The target is an EthD domain-containing protein from an unclassified Microbacterium.

Target sequence: MAEQKRRGLLHVQMDIAPEHEDELNTWYWQEHLPERLAVPGFLSGRRFEIVDGGPPKYLAIYDLEDVSVLDSPEYQRLINPPDPRTKEIGRMLNTNIRRVYVEIPRLEA

Starting nanobody, numbered sequentially along the chain: QVQLQESGGGLVQAGGSLRLSCAASGGTSSIRFMAWFRQAPGKAREFAAGILANGLFKDYEDSVKGRFTISRDNAKNTMYLQMNSLKPEDTAVYYCAAAEFFRYRYRKPESGFDYWGKGTQVTVSS

Predicted starting complex, target first:
């Protein structure tokens, strides 16, 4: 069992009506992001807004030690069930696209 | 069983500084989040600052932002609160708290915290 685990990436895009953007951004920074960063194996989390290419407007990217982090008891306990605030925000979203990736290893020279 | 011990409180003149310490012992690898709460005379216990054990997130109550700095030394299992530009309004008992599971409401003392210290008094004279 000498095989190294590949880094994972959690990629989430969201869109919401303009009148709800402040609420989304406040909730994301104060609640949603720190909750994910507290899970063992979440290595970082950053948020972006789009400047070119069209909606969805918001992107969050999380680096993961490996994708199995998303099956961990700590992550599952966080999302099952989601807290009432997360459910409320979820109902307000126009778009919520979630994708999980593994890093493609670099070729050695 | 995790035990938390605060130190570093005392009397200081307004404008001064203090550094609080919270040493954690016993099963500390399960701790995910640590925080300082404070309770002024006649007031409810309120969140002052918090930090994830992995250092990826820090949070501060608005009235202390820019004056207080939270940090943690994982090798010593010790959390610190550097308090600068102290005001009489900062007078309170400061409590260390720790949680094994981190979720929303960490700013409320009645939710989510598994362990509490006994507190250390900070008094800021005018």
């Amino acid at each position: 069992m000498a095989e190294q685990k590949r880094r994972g990436l959690l990629h989430v895009q969201m869109d919401i009506a303009p009148e709800h953007e402040d609420e989304l951004n406040t909730w994301y920074w104060q609640e949603h992001l720190p909750e994910r960063l507290a899970v063992p194996g979440f290595l970082s989390g950053r948020r972006f807004e789009i400047v070119d290419g069209g909606p969805p407007k918001y992107l969050a990217i999380y680096d993961l030690e490996d994708v199995s982090v998303l099956d961990s008891p700590e992550y599952q306990r966080l999302i099952n069930p989601p807290d009432p605030r997360t459910k409320e925000i979820g109902r307000m979203l126009n778009t919520n696209i979630r994708r999980v990736y593994v890093e493609i290893p670099r070729l050695e020279a | 069983q995790v035990q938390l011990q605060e130190s570093g409180g005392g009397l200081v003149q307004a404008g001064g500084s203090l550094r609080l310490s919270c040493a954690a012992s016993g099963g500390t690898s399960s701790i995910r989040f640590m925080a300082w709460f404070r309770q002024a005379p006649g007031k409810a216990r309120e969140f002052a600052a918090g930090i994830l054990a992995n250092g990826l997130f820090k949070d501060y109550e608005d009235s202390v932002k820019g004056r207080f700095t939270i940090s943690r030394d994982n090798a010593k299992n010790t959390m610190y609160l550097q308090m600068n530009s102290l005001k009489p309004e900062d007078t309170a008992v400061y409590y260390c708290a720790a949680a094994e599971f981190f979720r929303y409401r960490y700013r409320k003392p009645e939710s989510g915290f598994d362990y509490w210290g006994k507190g250390t008094q900070v008094t800021v004279s005018s």

All structures and binding effects described here are computed predictions, not measurements.

## Variant 1: N54Y, L56M, R103Y

In the binder's CDR2, Asn54 hydrogen-bonds to the backbone of target Leu37, and Leu56 rests against that same residue. Arg103, in CDR3, only grazes target Glu35, Arg77, Leu78 and Asp83. Together, the changes appear highly detrimental to predicted binding. No reliable pose emerges. Tyrosine may be too bulky to reproduce asparagine's hydrogen bond, but its effect cannot be separated from the others.

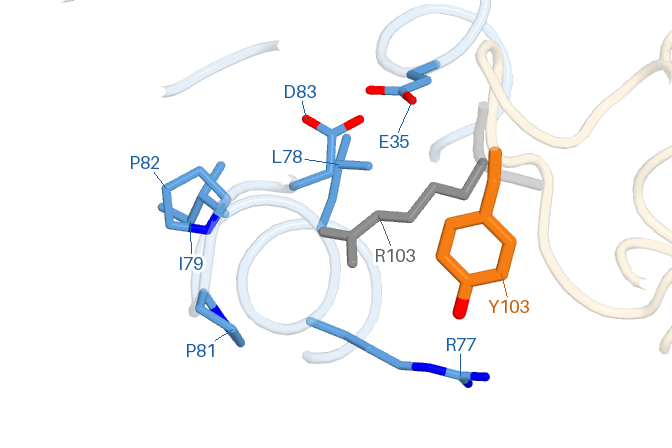
R103Y overlaid on the earlier pose near target Glu35, Arg77, Leu78 and Asp83, with the old side chain gray, the new one orange and target residues blue. The close-ups each come from a single predicted structure, whose polar contacts are dashed; only those that persist from model to model count as bonds in the text.

## Variant 2: L52F, N54Y, F102N

Binder Leu52 (CDR2) touches target Leu37 and Ala38, Asn54 bonds to the Leu37 backbone, and Phe102 (CDR3) covers target Pro34, Glu35 and Ala38. This variant is predicted to bind much worse than the running best, still the starting design. Its placement is uncertain. Larger rings in CDR2 and a small polar group at 102 plausibly spoil the fit to this largely nonpolar helical patch.

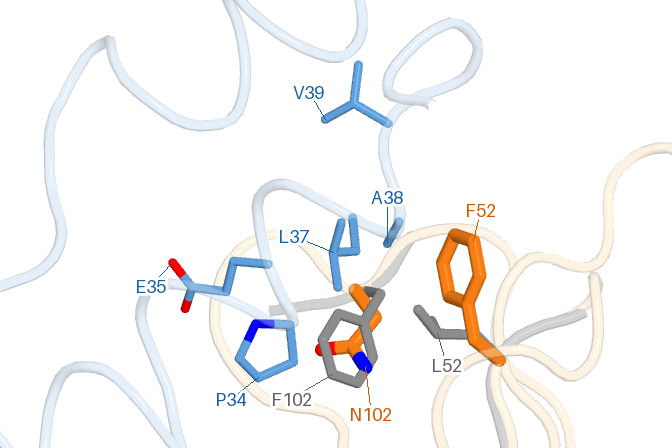
L52F and F102N overlaid on the earlier pose, with target Pro34, Glu35, Leu37 and Ala38.

## Variant 3: R105E, Y106H

Both positions are in CDR3, where Arg105 has no persistent target contact and Tyr106 brushes target Gln30. Predicted binding after these changes: improved, and both are carried forward.

His106 makes no lasting contact, and Glu105 sits near the like charge of target Asp83, which would ordinarily be unfavorable. The gains lie elsewhere: binder Arg32 meets target Pro40, Arg103 settles against Asp83, and Tyr104 reaches Gln30. The pair may work indirectly, by repositioning the loop.

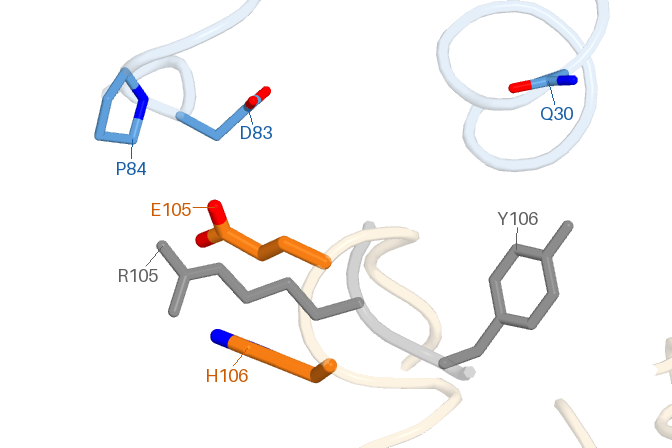
R105E and Y106H with target Gln30, Asp83 and Pro84.

## Variant 4: L56V, E100L, R103M

Binder Leu56 contacts target Leu37, while Glu100 (CDR3) skims target Glu74. In the running best, Arg103 forms a salt bridge with target Asp83 and hydrogen-bonds to the backbone of Arg77 and Leu78. The combination appears very damaging to modelled binding, and no dependable pose is found. Methionine can supply neither arginine's charge nor its hydrogen bonds, a likely cost, though the other changes may contribute.

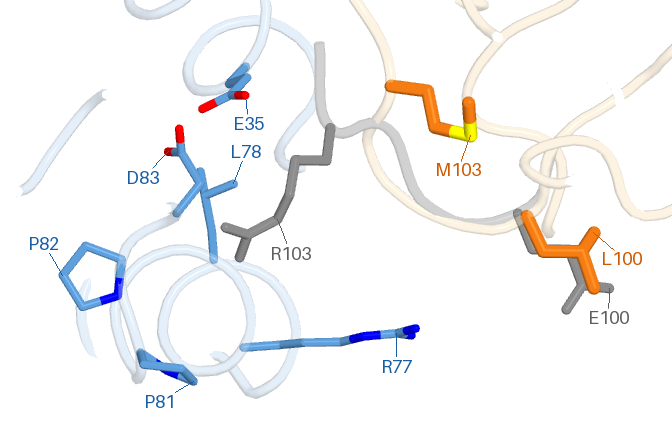
R103M and E100L overlaid on the earlier pose, with target Glu35, Arg77, Leu78 and Asp83.

## Variant 5: F57M, F102L

Binder Phe57 (CDR2) lies against target Pro34, which Phe102 also touches along with Glu35 and Ala38. The prediction for this variant is far weaker binding. The model cannot place it with confidence. Both replacements remain hydrophobic, so the loss may concern shape: flat aromatic faces generally stack well on proline.

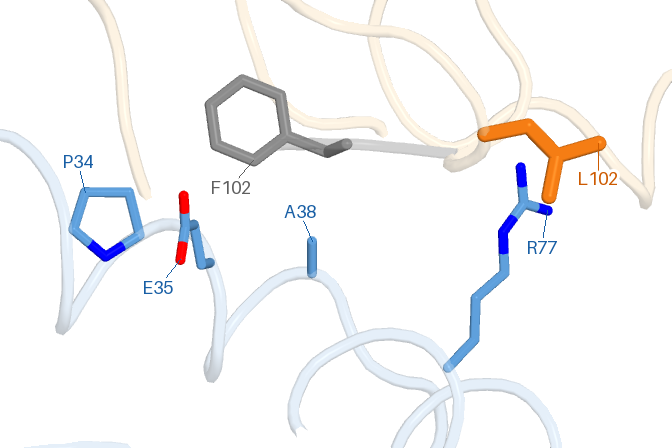
F102L overlaid on the earlier pose, with target Pro34, Glu35, Ala38 and Arg77.

## Variant 6: R32F, L56Y

Binder Arg32 (CDR1) touches target Pro40 and forms a salt bridge with Glu74; Leu56 sits on target Leu37. Expected binding after these changes: sharply reduced. There is no trustworthy pose to inspect. Either ring could crowd its site, and the pair does not reveal whether the lost charge matters.

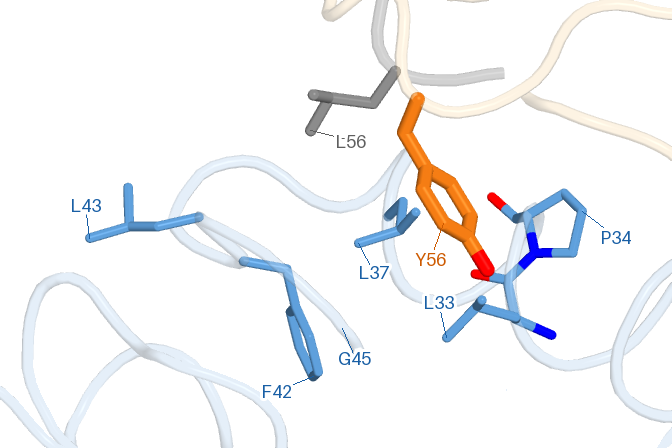
L56Y overlaid on the earlier pose, with target Leu33, Pro34, Leu37, Phe42 and Leu43.

## Variant 7: E100S, Y104K

Binder Glu100 has only a marginal contact with target Glu74. Tyr104 (CDR3) lies along target Gln30, Glu31 and Glu35, and its backbone hydrogen-bonds to Glu35. These changes appear strongly detrimental to computed binding, leaving the pose unresolved. Lysine looks like a natural partner for glutamates, but charge may be a poor substitute for the ring's broad surface. E100S could also be responsible.

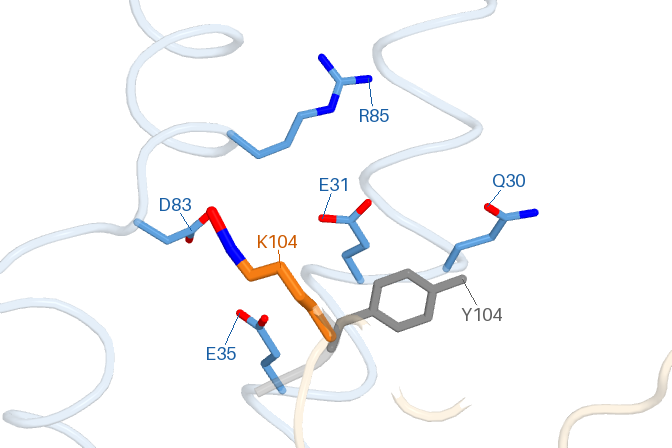
Y104K with target Gln30, Glu31, Glu35, Asp83 and Arg85.

## Variant 8: F57M, Y104K

Here the binder exchanges Phe57, on target Pro34, and Tyr104, along target Gln30, Glu31 and Glu35. The variant is predicted to bind worse than the running best.

Met57 keeps Pro34 and adds target Leu37. Lys104 retains Glu31 and the backbone hydrogen bond to Glu35, but no longer lies against Gln30 or Glu35. Binder Arg103 also loses its contact and salt bridge with target Asp83, suggesting a disturbance that spreads along CDR3. Since a pose survives, the steeper losses in variants 5 and 7 probably involve F102L and E100S.

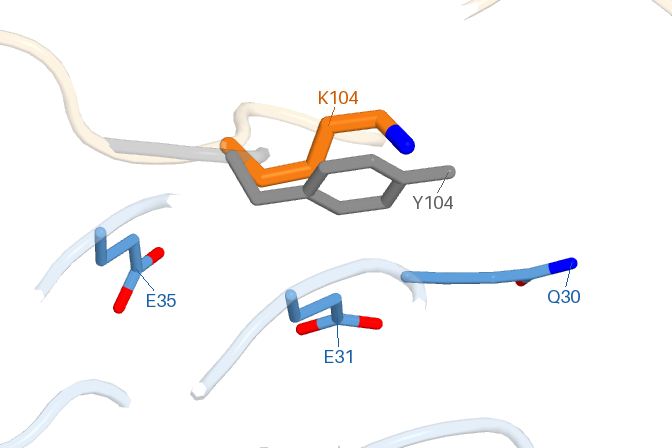
Y104K with target Gln30, Glu31 and Glu35.

## Variant 9: R32W, L52Y, F102Y

Binder Arg32 contacts target Pro40 and Glu74, Leu52 meets Leu37 and Ala38, and Phe102 spans Pro34, Glu35 and Ala38. Predicted binding after the three changes: greatly reduced. No convincing arrangement of the complex results. Each replacement adds bulk, and the tyrosines bring hydroxyls toward a mostly nonpolar surface, so crowding or an unsatisfied polar group is plausible.

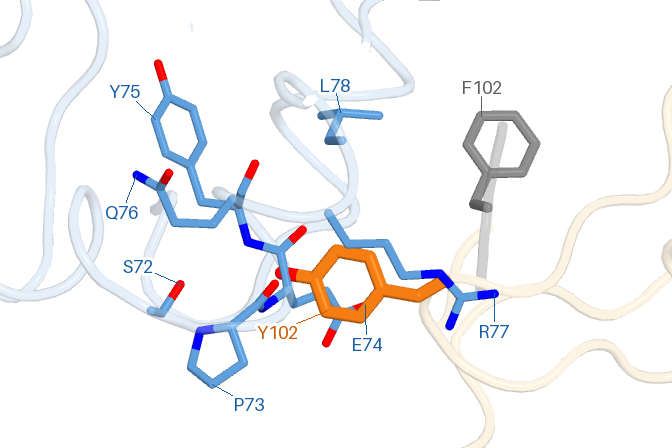
F102Y overlaid on the earlier pose, with target Ser72 through Leu78.

## Variant 10: F101L, Y104W

Binder Phe101 (CDR3) rests on target Arg77 and Leu78, while Tyr104 follows the helix bearing Gln30, Glu31 and Glu35. The pair appears to harm predicted binding severely, and the pose is uncertain. Leucine offers arginine no aromatic face, and tryptophan is larger than tyrosine. Either mismatch could matter.

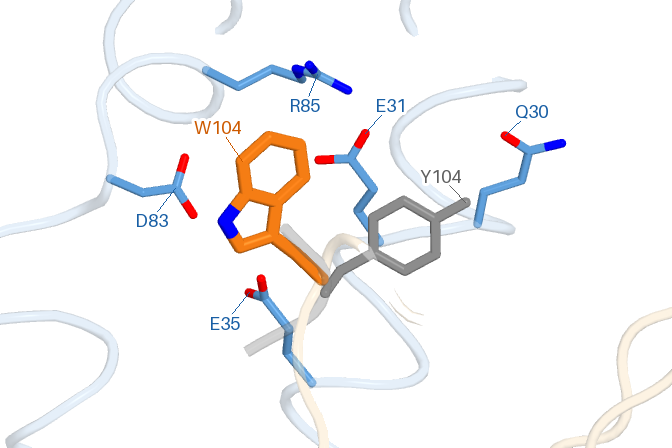
Y104W with target Gln30, Glu31, Glu35, Asp83 and Arg85.

## Variant 11: E100T, F101V, F102G

These consecutive binder positions cover a light touch on target Glu74 (Glu100), contact with Arg77 and Leu78 (Phe101), and contact with Pro34, Glu35 and Ala38 (Phe102). The model expects this variant to bind worse.

None of the new residues holds a steady contact, and the pose shifts. Binder Leu56 picks up target Leu43, and Phe57 gains Trp29 and Leu33. Meanwhile, Arg32 loses its salt bridge to Glu74, and Tyr104 leaves Gln30 and Glu31. The extra CDR2 contacts apparently compensate only partly for a stripped CDR3.

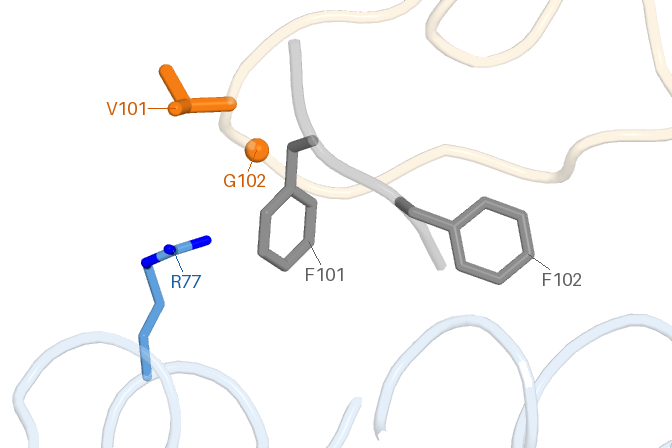
F102G and F101V near target Arg77, with the old binder overlaid on the new pose.

## Variant 12: R32E, F102I, R103Y

Binder Arg32 and Arg103 form salt bridges with target Glu74 and Asp83, respectively, and Phe102 sits over Pro34, Glu35 and Ala38. Modelled binding after these changes: far weaker, with no credible pose. Glutamate at 32 could be repelled by Glu74, tyrosine cannot form the Asp83 salt bridge, and isoleucine lacks the flat ring. Their shares of the loss are unknown.

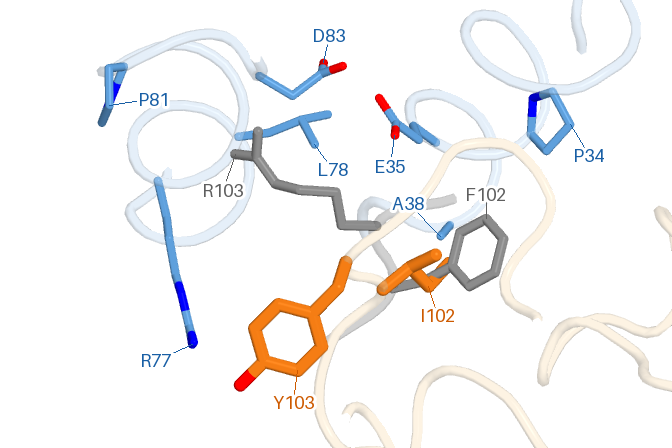
R103Y and F102I overlaid on the earlier pose, with target Pro34, Glu35, Ala38, Arg77, Leu78 and Asp83.

## Variant 13: L56G, E100H

Binder Leu56 leans on target Leu37, and Glu100 just reaches target Glu74. The changes appear highly unfavorable for predicted binding, and the model settles on no clear pose. Glycine removes the side chain and may loosen CDR2. Every variant altering Glu100 so far has fared worse, hinting at a role in loop shape that its faint contact does not explain.

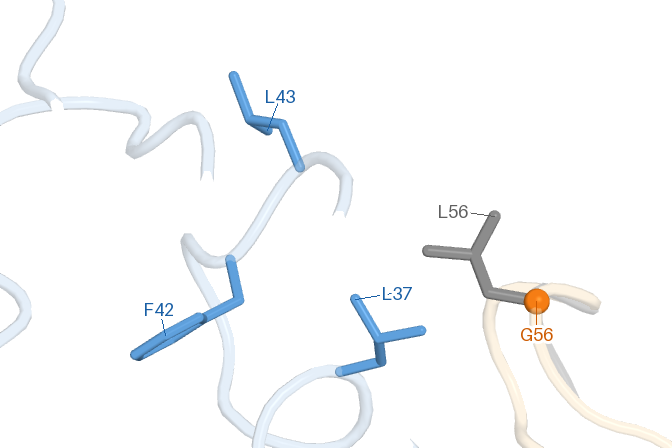
L56G overlaid on the earlier pose, with target Leu37, Phe42 and Leu43.

## Variant 14: F57I, Y104S

Binder Phe57 covers target Pro34, and Tyr104 covers Gln30, Glu31 and Glu35 on the same helix. This variant is expected to bind much more weakly. Its position on the target is undetermined. Serine keeps a hydroxyl and isoleucine stays nonpolar, so the missing rings are a reasonable suspect.

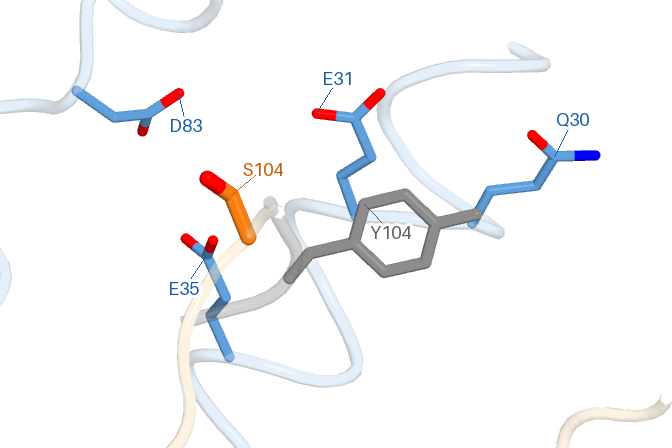
Y104S overlaid on the earlier pose, with target Gln30, Glu31, Glu35 and Asp83.

## Variant 15: L52G, F101Y, Y104R

Binder Leu52 touches target Leu37 and Ala38, Phe101 touches Arg77 and Leu78, and Tyr104 touches Gln30, Glu31 and Glu35. Computed binding after these changes: greatly reduced, without a reliable pose. Glycine would leave a gap over the nonpolar patch. As with lysine, a positive charge at 104 fails to rescue the combination, although it is not tested alone.

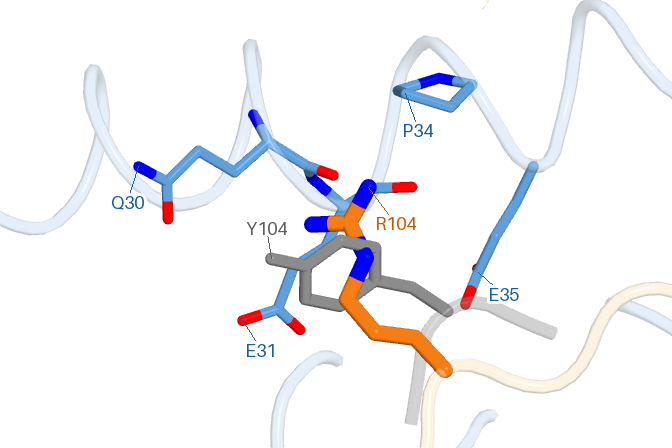
Y104R overlaid on the earlier pose, with target Gln30, Glu31, Pro34 and Glu35.

## Variant 16: R32Q, K108G, P109L

Binder Arg32 contacts target Pro40 and pairs with Glu74, whereas Lys108 and Pro109 (CDR3) have no stable target contact. The set appears highly beneficial to predicted binding, and all three changes join the running best.

Gln32 now lies against target Ala38, giving up Pro40 and the salt bridge. Gly108 and Leu109 make no steady contact, and binder Arg103 loses its hydrogen bond to the Arg77 backbone. The contacts do not explain so large a gain. Glutamine may fit better, or adding glycine and removing proline may let CDR3 relax.

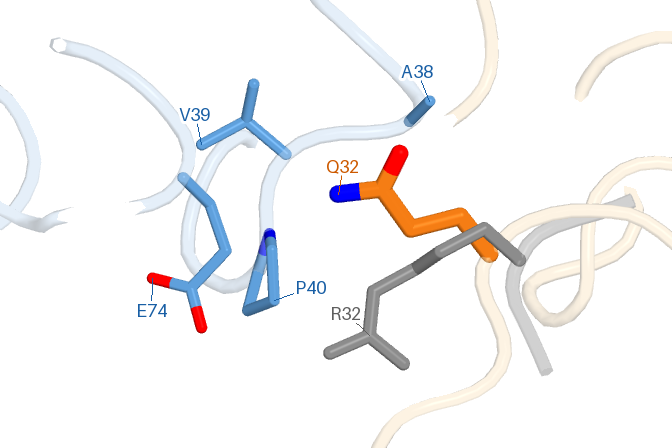
R32Q with target Ala38, Val39, Pro40 and Glu74.

## Variant 17: L56A, K58T

In CDR2, Leu56 contacts target Leu37, and Lys58 has no lasting partner on the target. This variant is predicted to bind about as well as the running best, which stays in place. Ala56 still reaches Leu37, and Thr58 remains uninvolved. A methyl group seems sufficient here, so lost bulk at 56 is a doubtful explanation for variants 4 and 13.

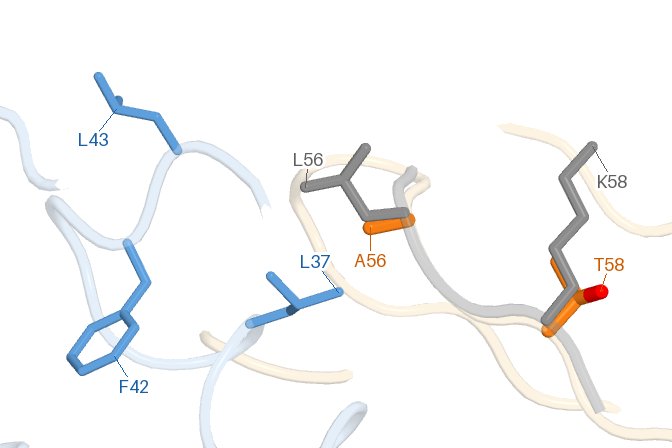
L56A and K58T with target Leu37, Phe42 and Leu43.

## Variant 18: K58T, H106E

Neither binder Lys58 nor His106 consistently touches the target. Predicted binding after these changes: reduced. The replacements make no steady contacts either, so the cause is not visible. K58T also occurs in the neutral variant 17, which casts suspicion on H106E. A second acid beside binder Glu105 might disturb the loop or be repelled by the nearby acidic target surface.

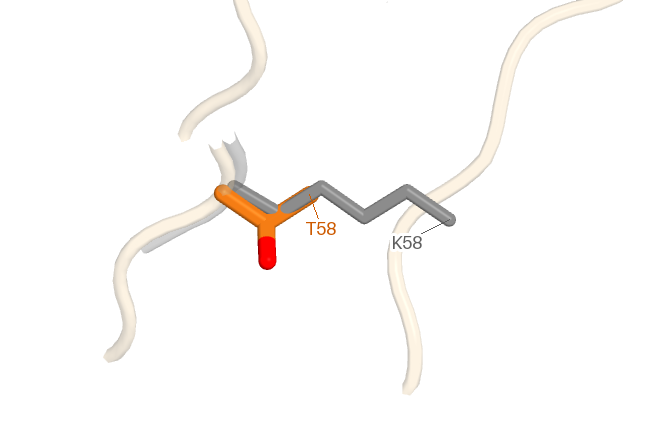
K58T, with no target residue close enough to be drawn.

## Variant 19: Q32R, F101M, Y104F

Binder Gln32 touches target Ala38, Phe101 meets Arg77 and Leu78, and Tyr104 lies along Gln30, Glu31 and Glu35. These changes appear very detrimental to predicted binding, and no secure pose remains. Restoring arginine may undo part of the earlier gain, but losing the ring at 101 or the hydroxyl at 104 could matter as much.

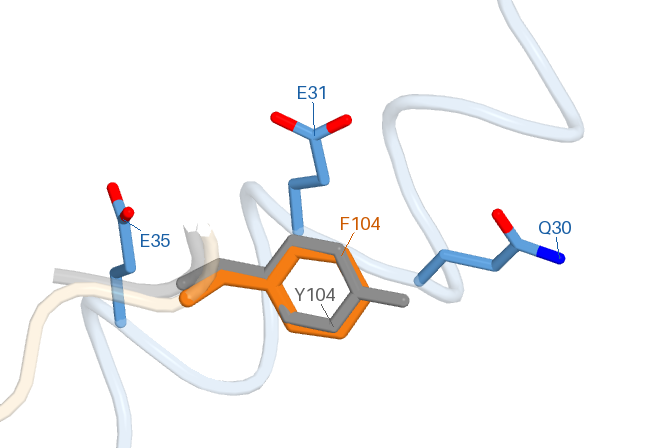
Y104F with target Gln30, Glu31 and Glu35.

## The resulting design

The overall best is variant 16, carrying R32Q, R105E, Y106H, K108G and P109L. It is predicted to bind far better than the start, with moderate confidence in the modelled interface.

Final sequence: QVQLQESGGGLVQAGGSLRLSCAASGGTSSIQFMAWFRQAPGKAREFAAGILANGLFKDYEDSVKGRFTISRDNAKNTMYLQMNSLKPEDTAVYYCAAAEFFRYEHRGLESGFDYWGKGTQVTVSS

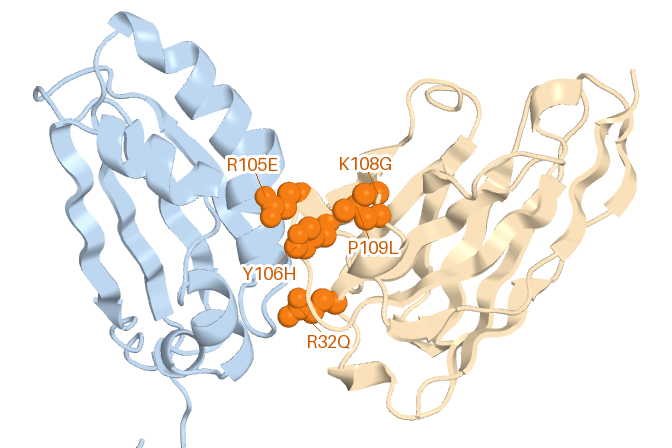
The whole final complex, with the target pale blue, the binder pale orange and side chains that differ from the start as orange spheres.

## What this target wants

The predictions favor close coverage of the target helix from Gln30 to Ala38. On the binder, that means tyrosine at 104 along Gln30, Glu31 and Glu35, phenylalanines at 57 and 102 around Pro34, and leucine at 52 on Leu37 and Ala38. Asn54 supplies a hydrogen bond to the Leu37 backbone, while leucine or alanine serves at 56. Beside that helix, the favored binder places Phe101 on target Arg77 and Leu78, and Arg103 between the Leu78 backbone and Asp83. Neutral Gln32 is part of the best combination, so the salt bridge to target Glu74 seems dispensable.

The predictions disfavor replacing the binder's contacting aromatics, even with similar residues, as well as putting large rings at 32, 52, 54 or 56, removing Arg103, altering Glu100 or placing an acid at 106. Because changes always come in groups, these are warnings about combinations and not verdicts on single residues. Both predicted gains preserve the aromatic core and include changes at CDR3 positions with little or no target contact, which makes those supporting positions the most promising to vary.